Engineer: The target is a bacterial protein containing a co-chaperone DjlA N-terminal domain, and the binder is a nanobody.

Target: MEVPMTREDQIQVCKLVAQAIFIDGQLTDNEMQMFDRLLSHFEITPPEKKIIVARNLDDDVSAMAQAIQGEDAKIEALVQLAQAISADGRTTGSERDILLRCAGAMGIPSEKLKEIVAPHMILD

Starting nanobody: QVQLQESGGGLVQAGESLRLSCAASGGTFSINSMGWFRQAPGKEREFVASIFWKSGGTYAMDFVKGRFTISRDNSKNTLYLQMNSLKPEDTAVYYCAATDFIAPIREEDDVDYWGQGTQVTVSS

This is the structural model for those sequences.
């Protein structure tokens, strides 16, 4: 796979996923494993991990989603979010809302969002 | 500055119980996760369990599940570790840990603040 994604966008994708899975303080082993695989995929270093999991005063997934600039990075973020949300075989209303808000912040229509996440979850 | 002070350690017989406490003071409003590590003689310090401070969600290693329970009292800024059915291999210095990071404590690199440690000795 060719990866035109900038390092900054790779970090932003990881930040968005971290915020989504850690925000409510309830974590499954599957979600933790998904997060660890994401970090490994981008070869995130220990200093970069600290940036990714640092407390952000904004704490706003919409703002984090807007910070992602590359179109491929936006699609990757939505795929990773869908995988993380689906890791334990469930999708809650609040998890669906996070996905919709991120797509909206990225300018991605809901119909395109459904296509992007279809391999990982059912979005009505 | 966050300061952590452990208490409740001591000498006990195998099969008995102990409750460790960790009082947090000094700028504790930013703490997101707290946890316990232990270091047996001649061994590396190892993670035991952690808790998301606000929600109470927990993460624990398999070797202590069913015997140790992590909990907290937000009104007293105090973390607890209830240790039941103690074994000689539980002999260690137990350290309280805390972090501002949004991810849960799972390893030493996740920790911002350490306590001084409290000795637990389990004799047969």
């Amino acid at each position: 796979m060719e990866v035109p994604m900038t390092r900054e966008d790779q970090i932003q994708v990881c930040k968005l996923v971290a915020q989504a899975i850690f925000i409510d303080g309830q974590l499954t082993d599957n979600e933790m494993q998904m997060f660890d695989r994401l970090l490994s995929h981008f070869e995130i270093t220990p200093p970069e991990k600290k940036i990714i999991v640092a407390r952000n005063l904004d704490d706003d997934v919409s703002a984090m989603a807007q910070a992602i600039q590359g179109e491929d990075a936006k699609i990757e973020a939505l795929v990773q979010l869908a995988q993380a949300i689906s890791a334990d075989g469930r999708t809650t209303g609040s998890e669906r809302d996070i996905l919709l808000r991120c797509a909206g912040a990225m300018g991605i229509p809901s119909e395109k969002l459904k296509e992007i996440v279809a391999p990982h979850m059912i979005l009505d | 500055q966050v300061q952590l002070q452990e208490s409740g350690g001591g000498l006990v017989q195998a099969g008995e119980s102990l409750r460790l406490s960790c009082a947090a003071s000094g700028g504790t409003f930013s703490i997101n996760s707290m946890g316990w590590f232990r270091q047996a003689p001649g061994k590396e310090r190892e993670f035991v369990a952690s808790i998301f401070w606000k929600s109470g969600g927990t993460y624990a290693m398999d070797f202590v599940k069913g015997r140790f329970t992590i909990s907290r009292d937000n009104s007293k800024n105090t973390l607890y570790l209830q240790m039941n059915s103690l074994k000689p291999e539980d002999t260690a210095v137990y350290y309280c840990a805390a972090t501002d990071f949004i991810a849960p404590i799972r390893e030493e690199d996740d920790v911002d603040y350490w306590g001084q440690g409290t000795q637990v000795t389990v004799s047969s």

What is the site like?

Analyst: It spans helices and loops, mixing nonpolar target residues such as Phe22, Leu27 and Val53 with charged ones such as Asp36, Lys49 and Arg55. Numbering is sequential along each chain, without an antibody scheme. All structures and binding effects here are computed estimates rather than measurements.

Engineer: Substitutions are in the binder, and each trial builds on the baseline, the best design so far. CDR3's Arg106 rests on target Met32 and pairs with Asp36, near the like-charged Lys49. Would p.Arg106Ile hurt binding?

Analyst: Yes, it's predicted to hurt badly, leaving no reliable pose. Isoleucine cannot form the salt bridge, which probably matters more than relieving any repulsion.

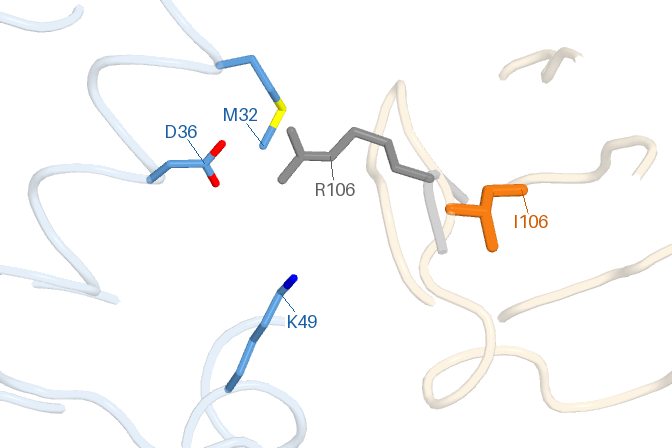
Binder p.Arg106Ile is overlaid on the earlier pose near target Met32, Asp36 and Lys49, with the old side chain gray, the new orange and target residues blue. Here and below, any dashes link polar atoms that lie close in one sampled model; a bond that most other predictions lack is treated as absent in the text.

Engineer: CDR1's Asn32 grazes target Arg55, and CDR2's Phe52 lies against Gly25 and Leu27. Should I expect p.Asn32Asp + p.Phe52Arg to leave binding intact, or change it?

Analyst: Expect a change for the worse, with the pose uncertain. A charge may suit that nonpolar patch poorly, though either substitution could be responsible.

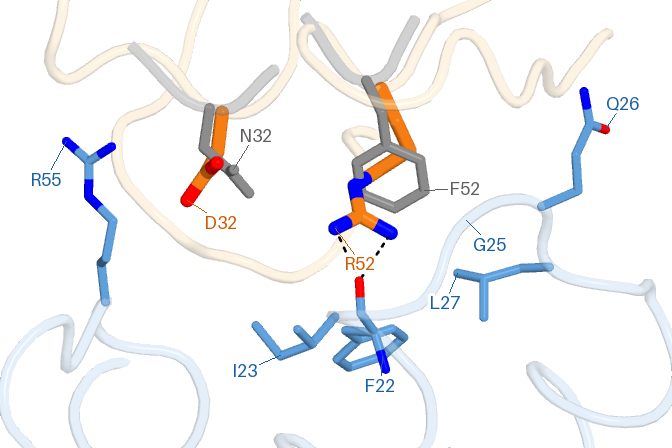
Binder p.Asn32Asp + p.Phe52Arg is shown with target Gly25, Leu27 and Arg55.

Engineer: CDR3's Asp100 only brushes target Arg55. Where does p.Asp100Glu stand against the baseline?

Analyst: Level, in the prediction. Glutamate keeps the charge and the marginal contact, so its extra length apparently adds nothing. The starting design remains the baseline.

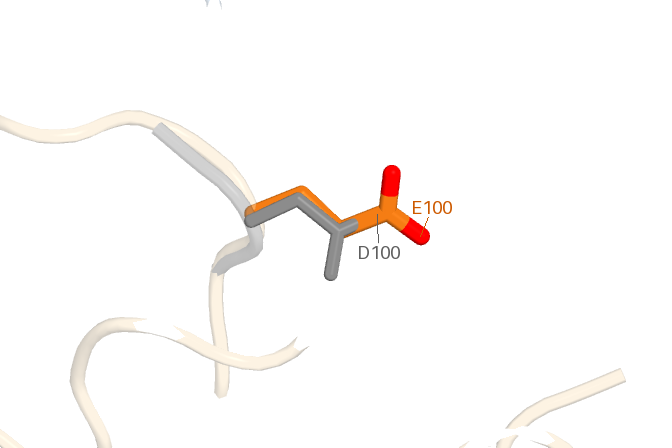
Binder p.Asp100Glu is shown with no target residue close enough to draw.

Engineer: Besides Phe52 and Arg106, take Ser55, hydrogen-bonded to target Gly25's backbone, and Pro104, nestled against target Phe22, Leu27 and Met32. Does p.Phe52Leu + p.Ser55Thr + p.Pro104Trp + p.Arg106Met strengthen binding?

Analyst: No, predicted binding is far weaker, with no dependable pose. Losing Arg106's charge could suffice, and tryptophan may crowd proline's niche, but the effects are inseparable.

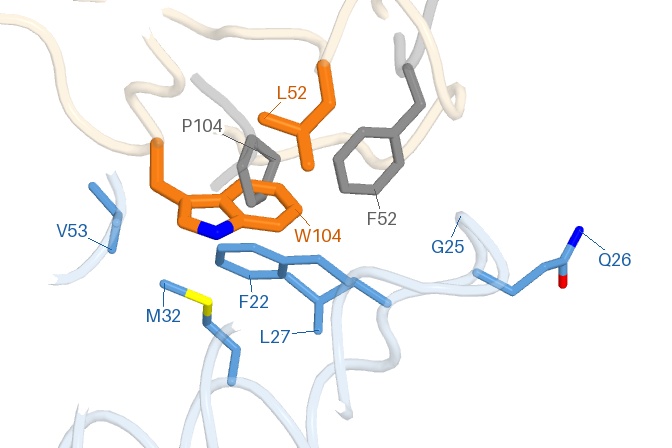
Binder p.Phe52Leu and p.Pro104Trp are shown with target Phe22, Leu27 and Met32.

Engineer: CDR2's Gly57 barely reaches target Gly25. Is p.Gly57Thr an upgrade or a downgrade?

Analyst: A predicted upgrade, and the new baseline. Threonine only skims target Leu27 and Asp29, but binder Phe52 trades target Gly25 for Phe22, and binder Lys54 hydrogen-bonds to the Ile23 and Gly25 backbones. Binder Ser30 and Ser55 lose their hydrogen bonds. Replacing flexible glycine may reseat the loop.

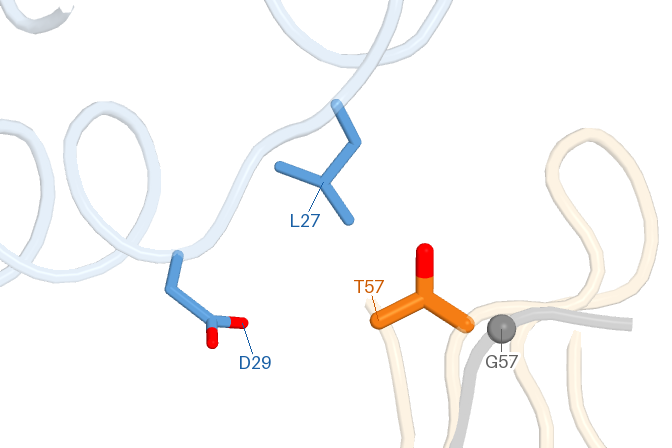
Binder p.Gly57Thr is shown near target Leu27 and Asp29, with the old binder overlaid on the new pose.

Engineer: Lys54 now holds those target backbones, and Arg106 still pairs with target Asp36. Would I regret ordering p.Lys54Arg + p.Arg106His?

Analyst: Probably; modelled binding gets much worse, and no convincing pose emerges. Histidine is shorter and mostly neutral, so the salt bridge is a likely casualty, though Arg54 may contribute.

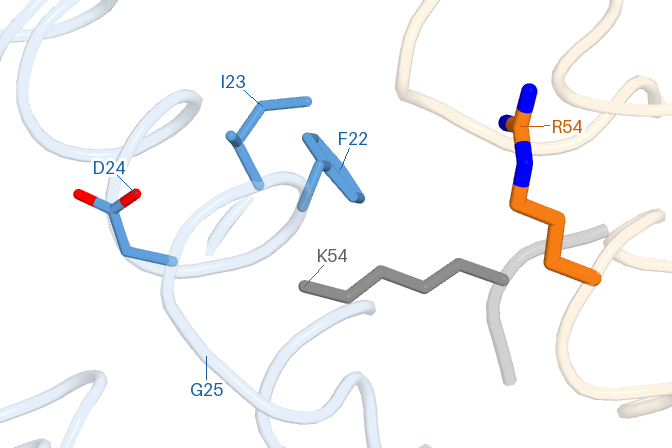
Binder p.Lys54Arg is overlaid on the earlier pose beside target Ile23 and Gly25.

Engineer: Ser30 grazes target Arg55. CDR3's Ile102 sits among target Ala18, Phe22, Ile23, Val53 and Arg55, with a backbone hydrogen bond to Val53. Would p.Ser30Asp + p.Ile102Thr hurt?

Analyst: Yes, it's predicted to hurt severely, with no trustworthy placement. Smaller, polar threonine plausibly underfills this largely nonpolar pocket, although Asp30's share is unknown.

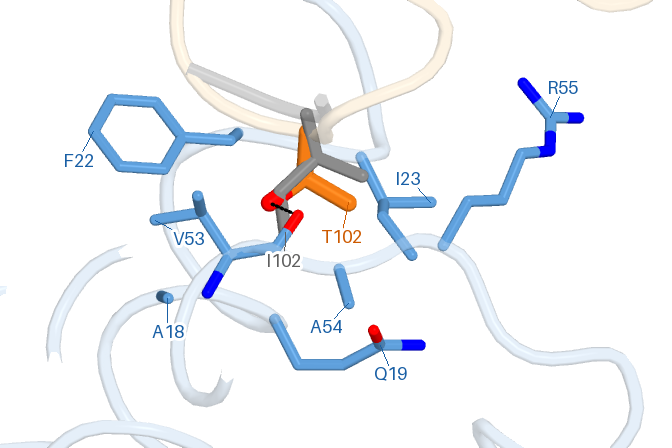
Binder p.Ile102Thr is shown among target Ala18, Phe22, Ile23, Val53 and Arg55.

Engineer: Ser55 now just brushes target Leu27, while Arg106 meets Met32 and Asp36. Should p.Ser55Gly + p.Arg106Gln leave binding intact?

Analyst: Expect a large change for the worse, and an unresolved pose. Glutamine is polar but uncharged, which again points toward the lost salt bridge.

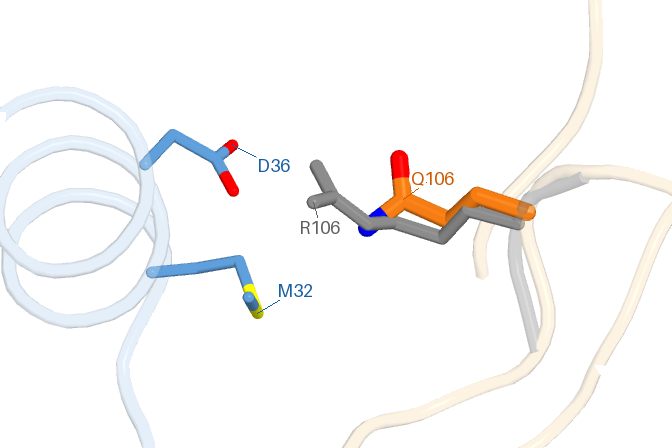
Binder p.Arg106Gln is overlaid on the earlier pose near target Met32 and Asp36.

Engineer: Tyr59 skims target Leu27, Asp29 and Met32, while Lys54 grips backbone and Ile102 and Pro104 flank target Phe22. Where does p.Lys54Phe + p.Tyr59Phe + p.Ile102Leu + p.Pro104Gly stand?

Analyst: Far behind the baseline in the prediction, without a credible pose. Phenylalanine lacks lysine's hydrogen-bonding tip, leucine has a different shape and glycine loosens the loop. Any could matter.

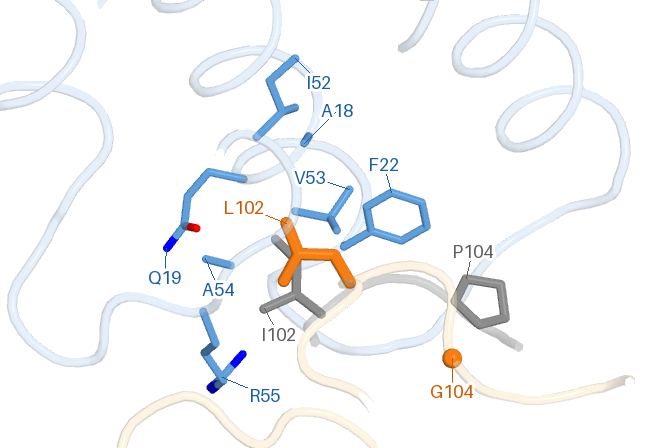
Binder p.Ile102Leu and p.Pro104Gly are shown with target Ala18, Phe22, Val53 and Arg55.

Engineer: Thr57 lightly touches target Leu27 and Asp29, and CDR3's Phe101 covers target Lys50, Val53 and Ala54. Does p.Thr57Lys + p.Phe101Gly strengthen binding?

Analyst: Yes, predicted binding strengthens, and both carry forward. Lys57 forms a salt bridge with target Asp29, while Gly101 barely meets Val53 and Arg55. Binder Asp109 now contacts target Pro46, and binder Asp110 and Asp112 engage target Lys50 through a backbone hydrogen bond and a salt bridge, respectively. Removing the ring may let CDR3 settle closer, but neither substitution earns sole credit.

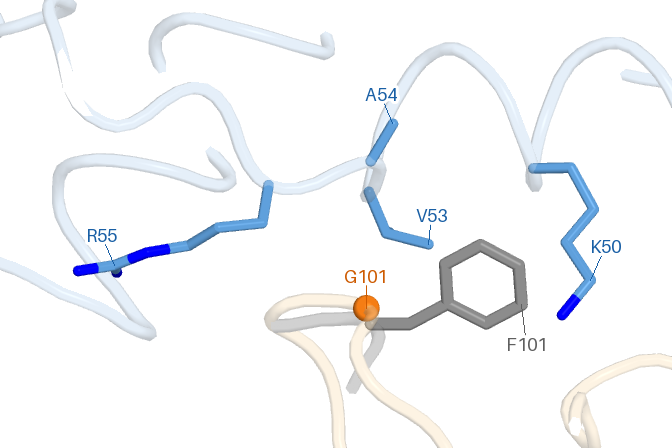
Binder p.Phe101Gly is shown beside target Lys50, Val53, Ala54 and Arg55.

Engineer: Ile31 and Ser55 have no steady contacts, Asn32 grazes target Arg55, and Phe52 rests on target Phe22 and Leu27. Is p.Ile31Gln + p.Asn32Tyr + p.Phe52Tyr + p.Ser55Gly an upgrade or a downgrade?

Analyst: A predicted upgrade, so all four join the baseline. Gln31 lies against target Arg55 with a backbone hydrogen bond. Tyr52 keeps Leu27, Gly55 brushes Gln26, and Tyr32 makes no steady contact. Binder Trp53 gains target Ile23 and Arg55, and binder Asp100 adds a backbone hydrogen bond to Arg55. Enclosing that arginine may outweigh binder Glu107's lost salt bridge to target Lys49.

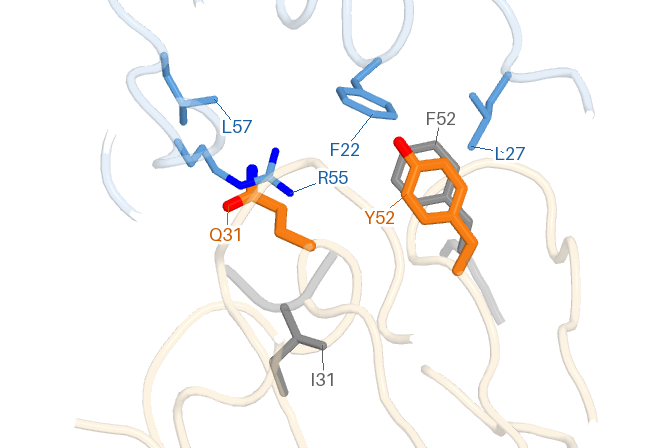
Binder p.Ile31Gln and p.Phe52Tyr are shown with target Phe22, Leu27 and Arg55.

Engineer: Ile102 fills its pocket, and Asp110 pairs with target Lys49 and hydrogen-bonds to Lys50. Would I regret ordering p.Ile102Trp + p.Asp110Trp?

Analyst: Probably; computed binding falls sharply. Trp102 keeps most contacts, exchanging target Ala18 for Leu57. Trp110 touches target Leu39, Lys49 and Val53 but forfeits both polar links. Despite some gains elsewhere, binder Gln31, Trp53 and Lys54 each lose a contact. The added bulk seems a poor trade for shape and charge matching.

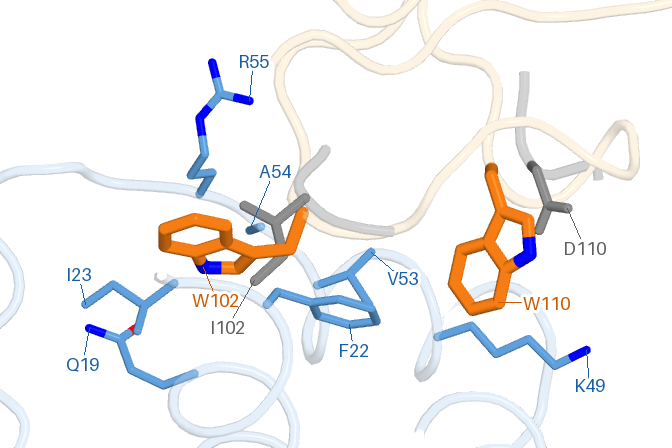
Binder p.Ile102Trp + p.Asp110Trp is shown with target Phe22, Lys49, Val53 and Arg55.

Engineer: Gln31 leans on target Arg55 and shares a backbone hydrogen bond with it. Would p.Gln31Glu hurt?

Analyst: No, likely no real effect, and the baseline stays. Both contacts persist and no salt bridge appears, suggesting that charge matters little here.

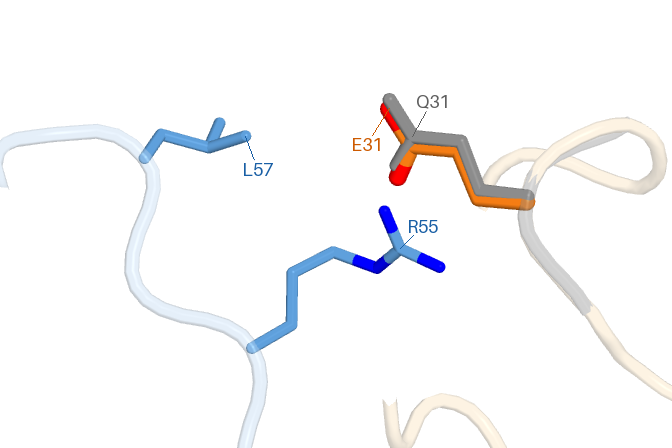
Binder p.Gln31Glu is shown near target Arg55 and Leu57.

Engineer: Gln31 still meets target Arg55, and Tyr52 meets Leu27. Should p.Gln31Trp + p.Tyr52Met leave binding intact?

Analyst: Expect it to stay intact, so the baseline holds. Trp31 retains the Arg55 contacts and adds target Leu57, Met52 keeps Leu27, and binder Tyr59 gains target Met32. Both positions seem accommodating, and extra contact brings no predicted benefit.

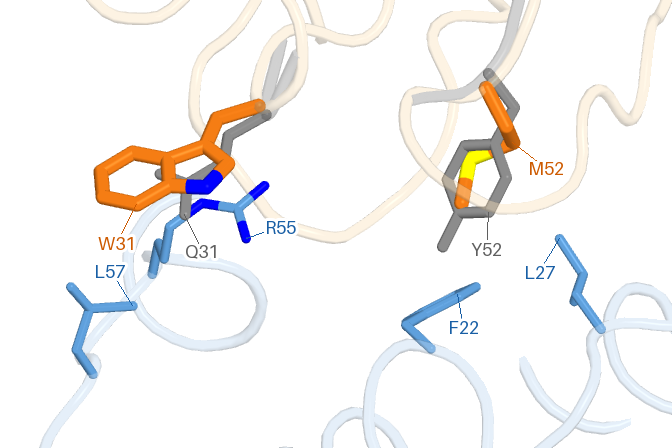
Binder p.Gln31Trp + p.Tyr52Met is shown with target Leu27, Arg55 and Leu57.

Engineer: Lys54 bonds to the target's Ile23 and Gly25 backbones, Gly55 brushes Gln26, Tyr59 skims Leu27 and Met32, and Asp110 holds Lys49 and Lys50. Where does p.Lys54Arg + p.Gly55Val + p.Tyr59Ile + p.Asp110Ser stand?

Analyst: Behind the baseline, as modelled. Arg54 bonds to the target's Phe22 and Gly25 backbones, Val55 has no steady contact, and Ser110 loses the salt bridge. Binder Ile59 and Lys57 gain target Met32, while Pro104 and Arg106 lose it and Pro104 also leaves Leu27. CDR2 may gain at CDR3's expense, though no single cause is isolated.

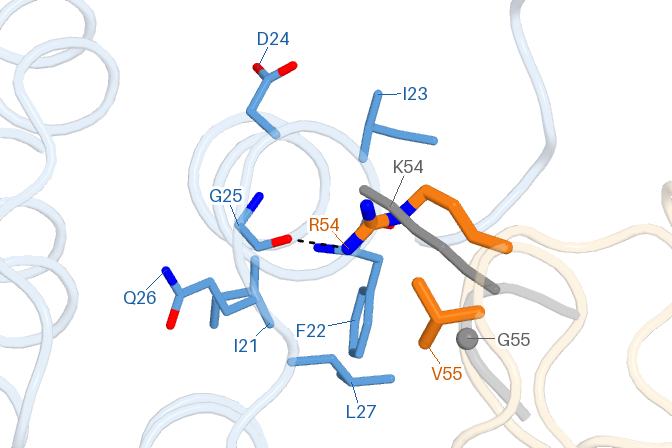
Binder p.Lys54Arg and p.Gly55Val are shown beside target Phe22, Ile23, Gly25 and Gln26.

Engineer: Which design comes out best?

Analyst: The one carrying p.Ile31Gln + p.Asn32Tyr + p.Phe52Tyr + p.Ser55Gly + p.Gly57Lys + p.Phe101Gly. It is predicted to bind far better than the start, with a confidently modelled interface.

Its sequence: QVQLQESGGGLVQAGESLRLSCAASGGTFSQYSMGWFRQAPGKEREFVASIYWKGGKTYAMDFVKGRFTISRDNSKNTLYLQMNSLKPEDTAVYYCAATDGIAPIREEDDVDYWGQGTQVTVSS

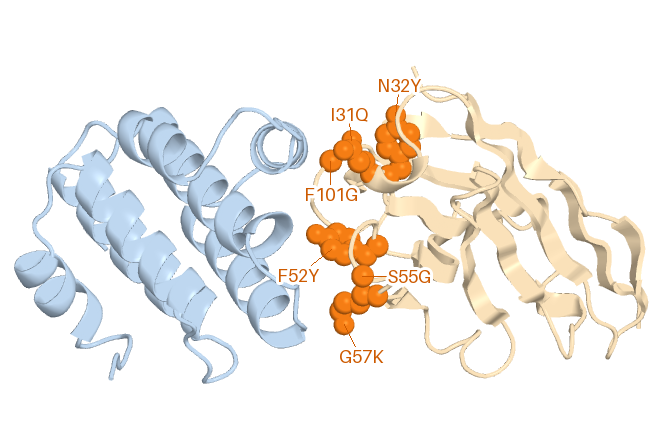
The final complex shows the target pale blue, the binder pale orange and side chains differing from the start as orange spheres.

Engineer: What does this target want from a binder?

Analyst: The predictions favor a compact nonpolar core, with binder Ile102, Ala103 and Pro104 around target Phe22 and Val53. Surrounding charges should be complementary: binder Arg106 for target Asp36, Lys57 for Asp29, Asp110 for Lys49, and Asp112 for Lys50.

They also favor binder Lys54 bonding to target backbone, Trp53 against target Ile23 and Arg55, and a large uncharged residue at binder position 52 against Leu27. Binder position 31 accepts varied side chains, and glycine at 101 works alongside Lys57.

Above all, the predictions argue against removing Arg106's charge. Replacing Ile102, Pro104 or Asp110 also looks risky, though that evidence comes only from combined substitutions.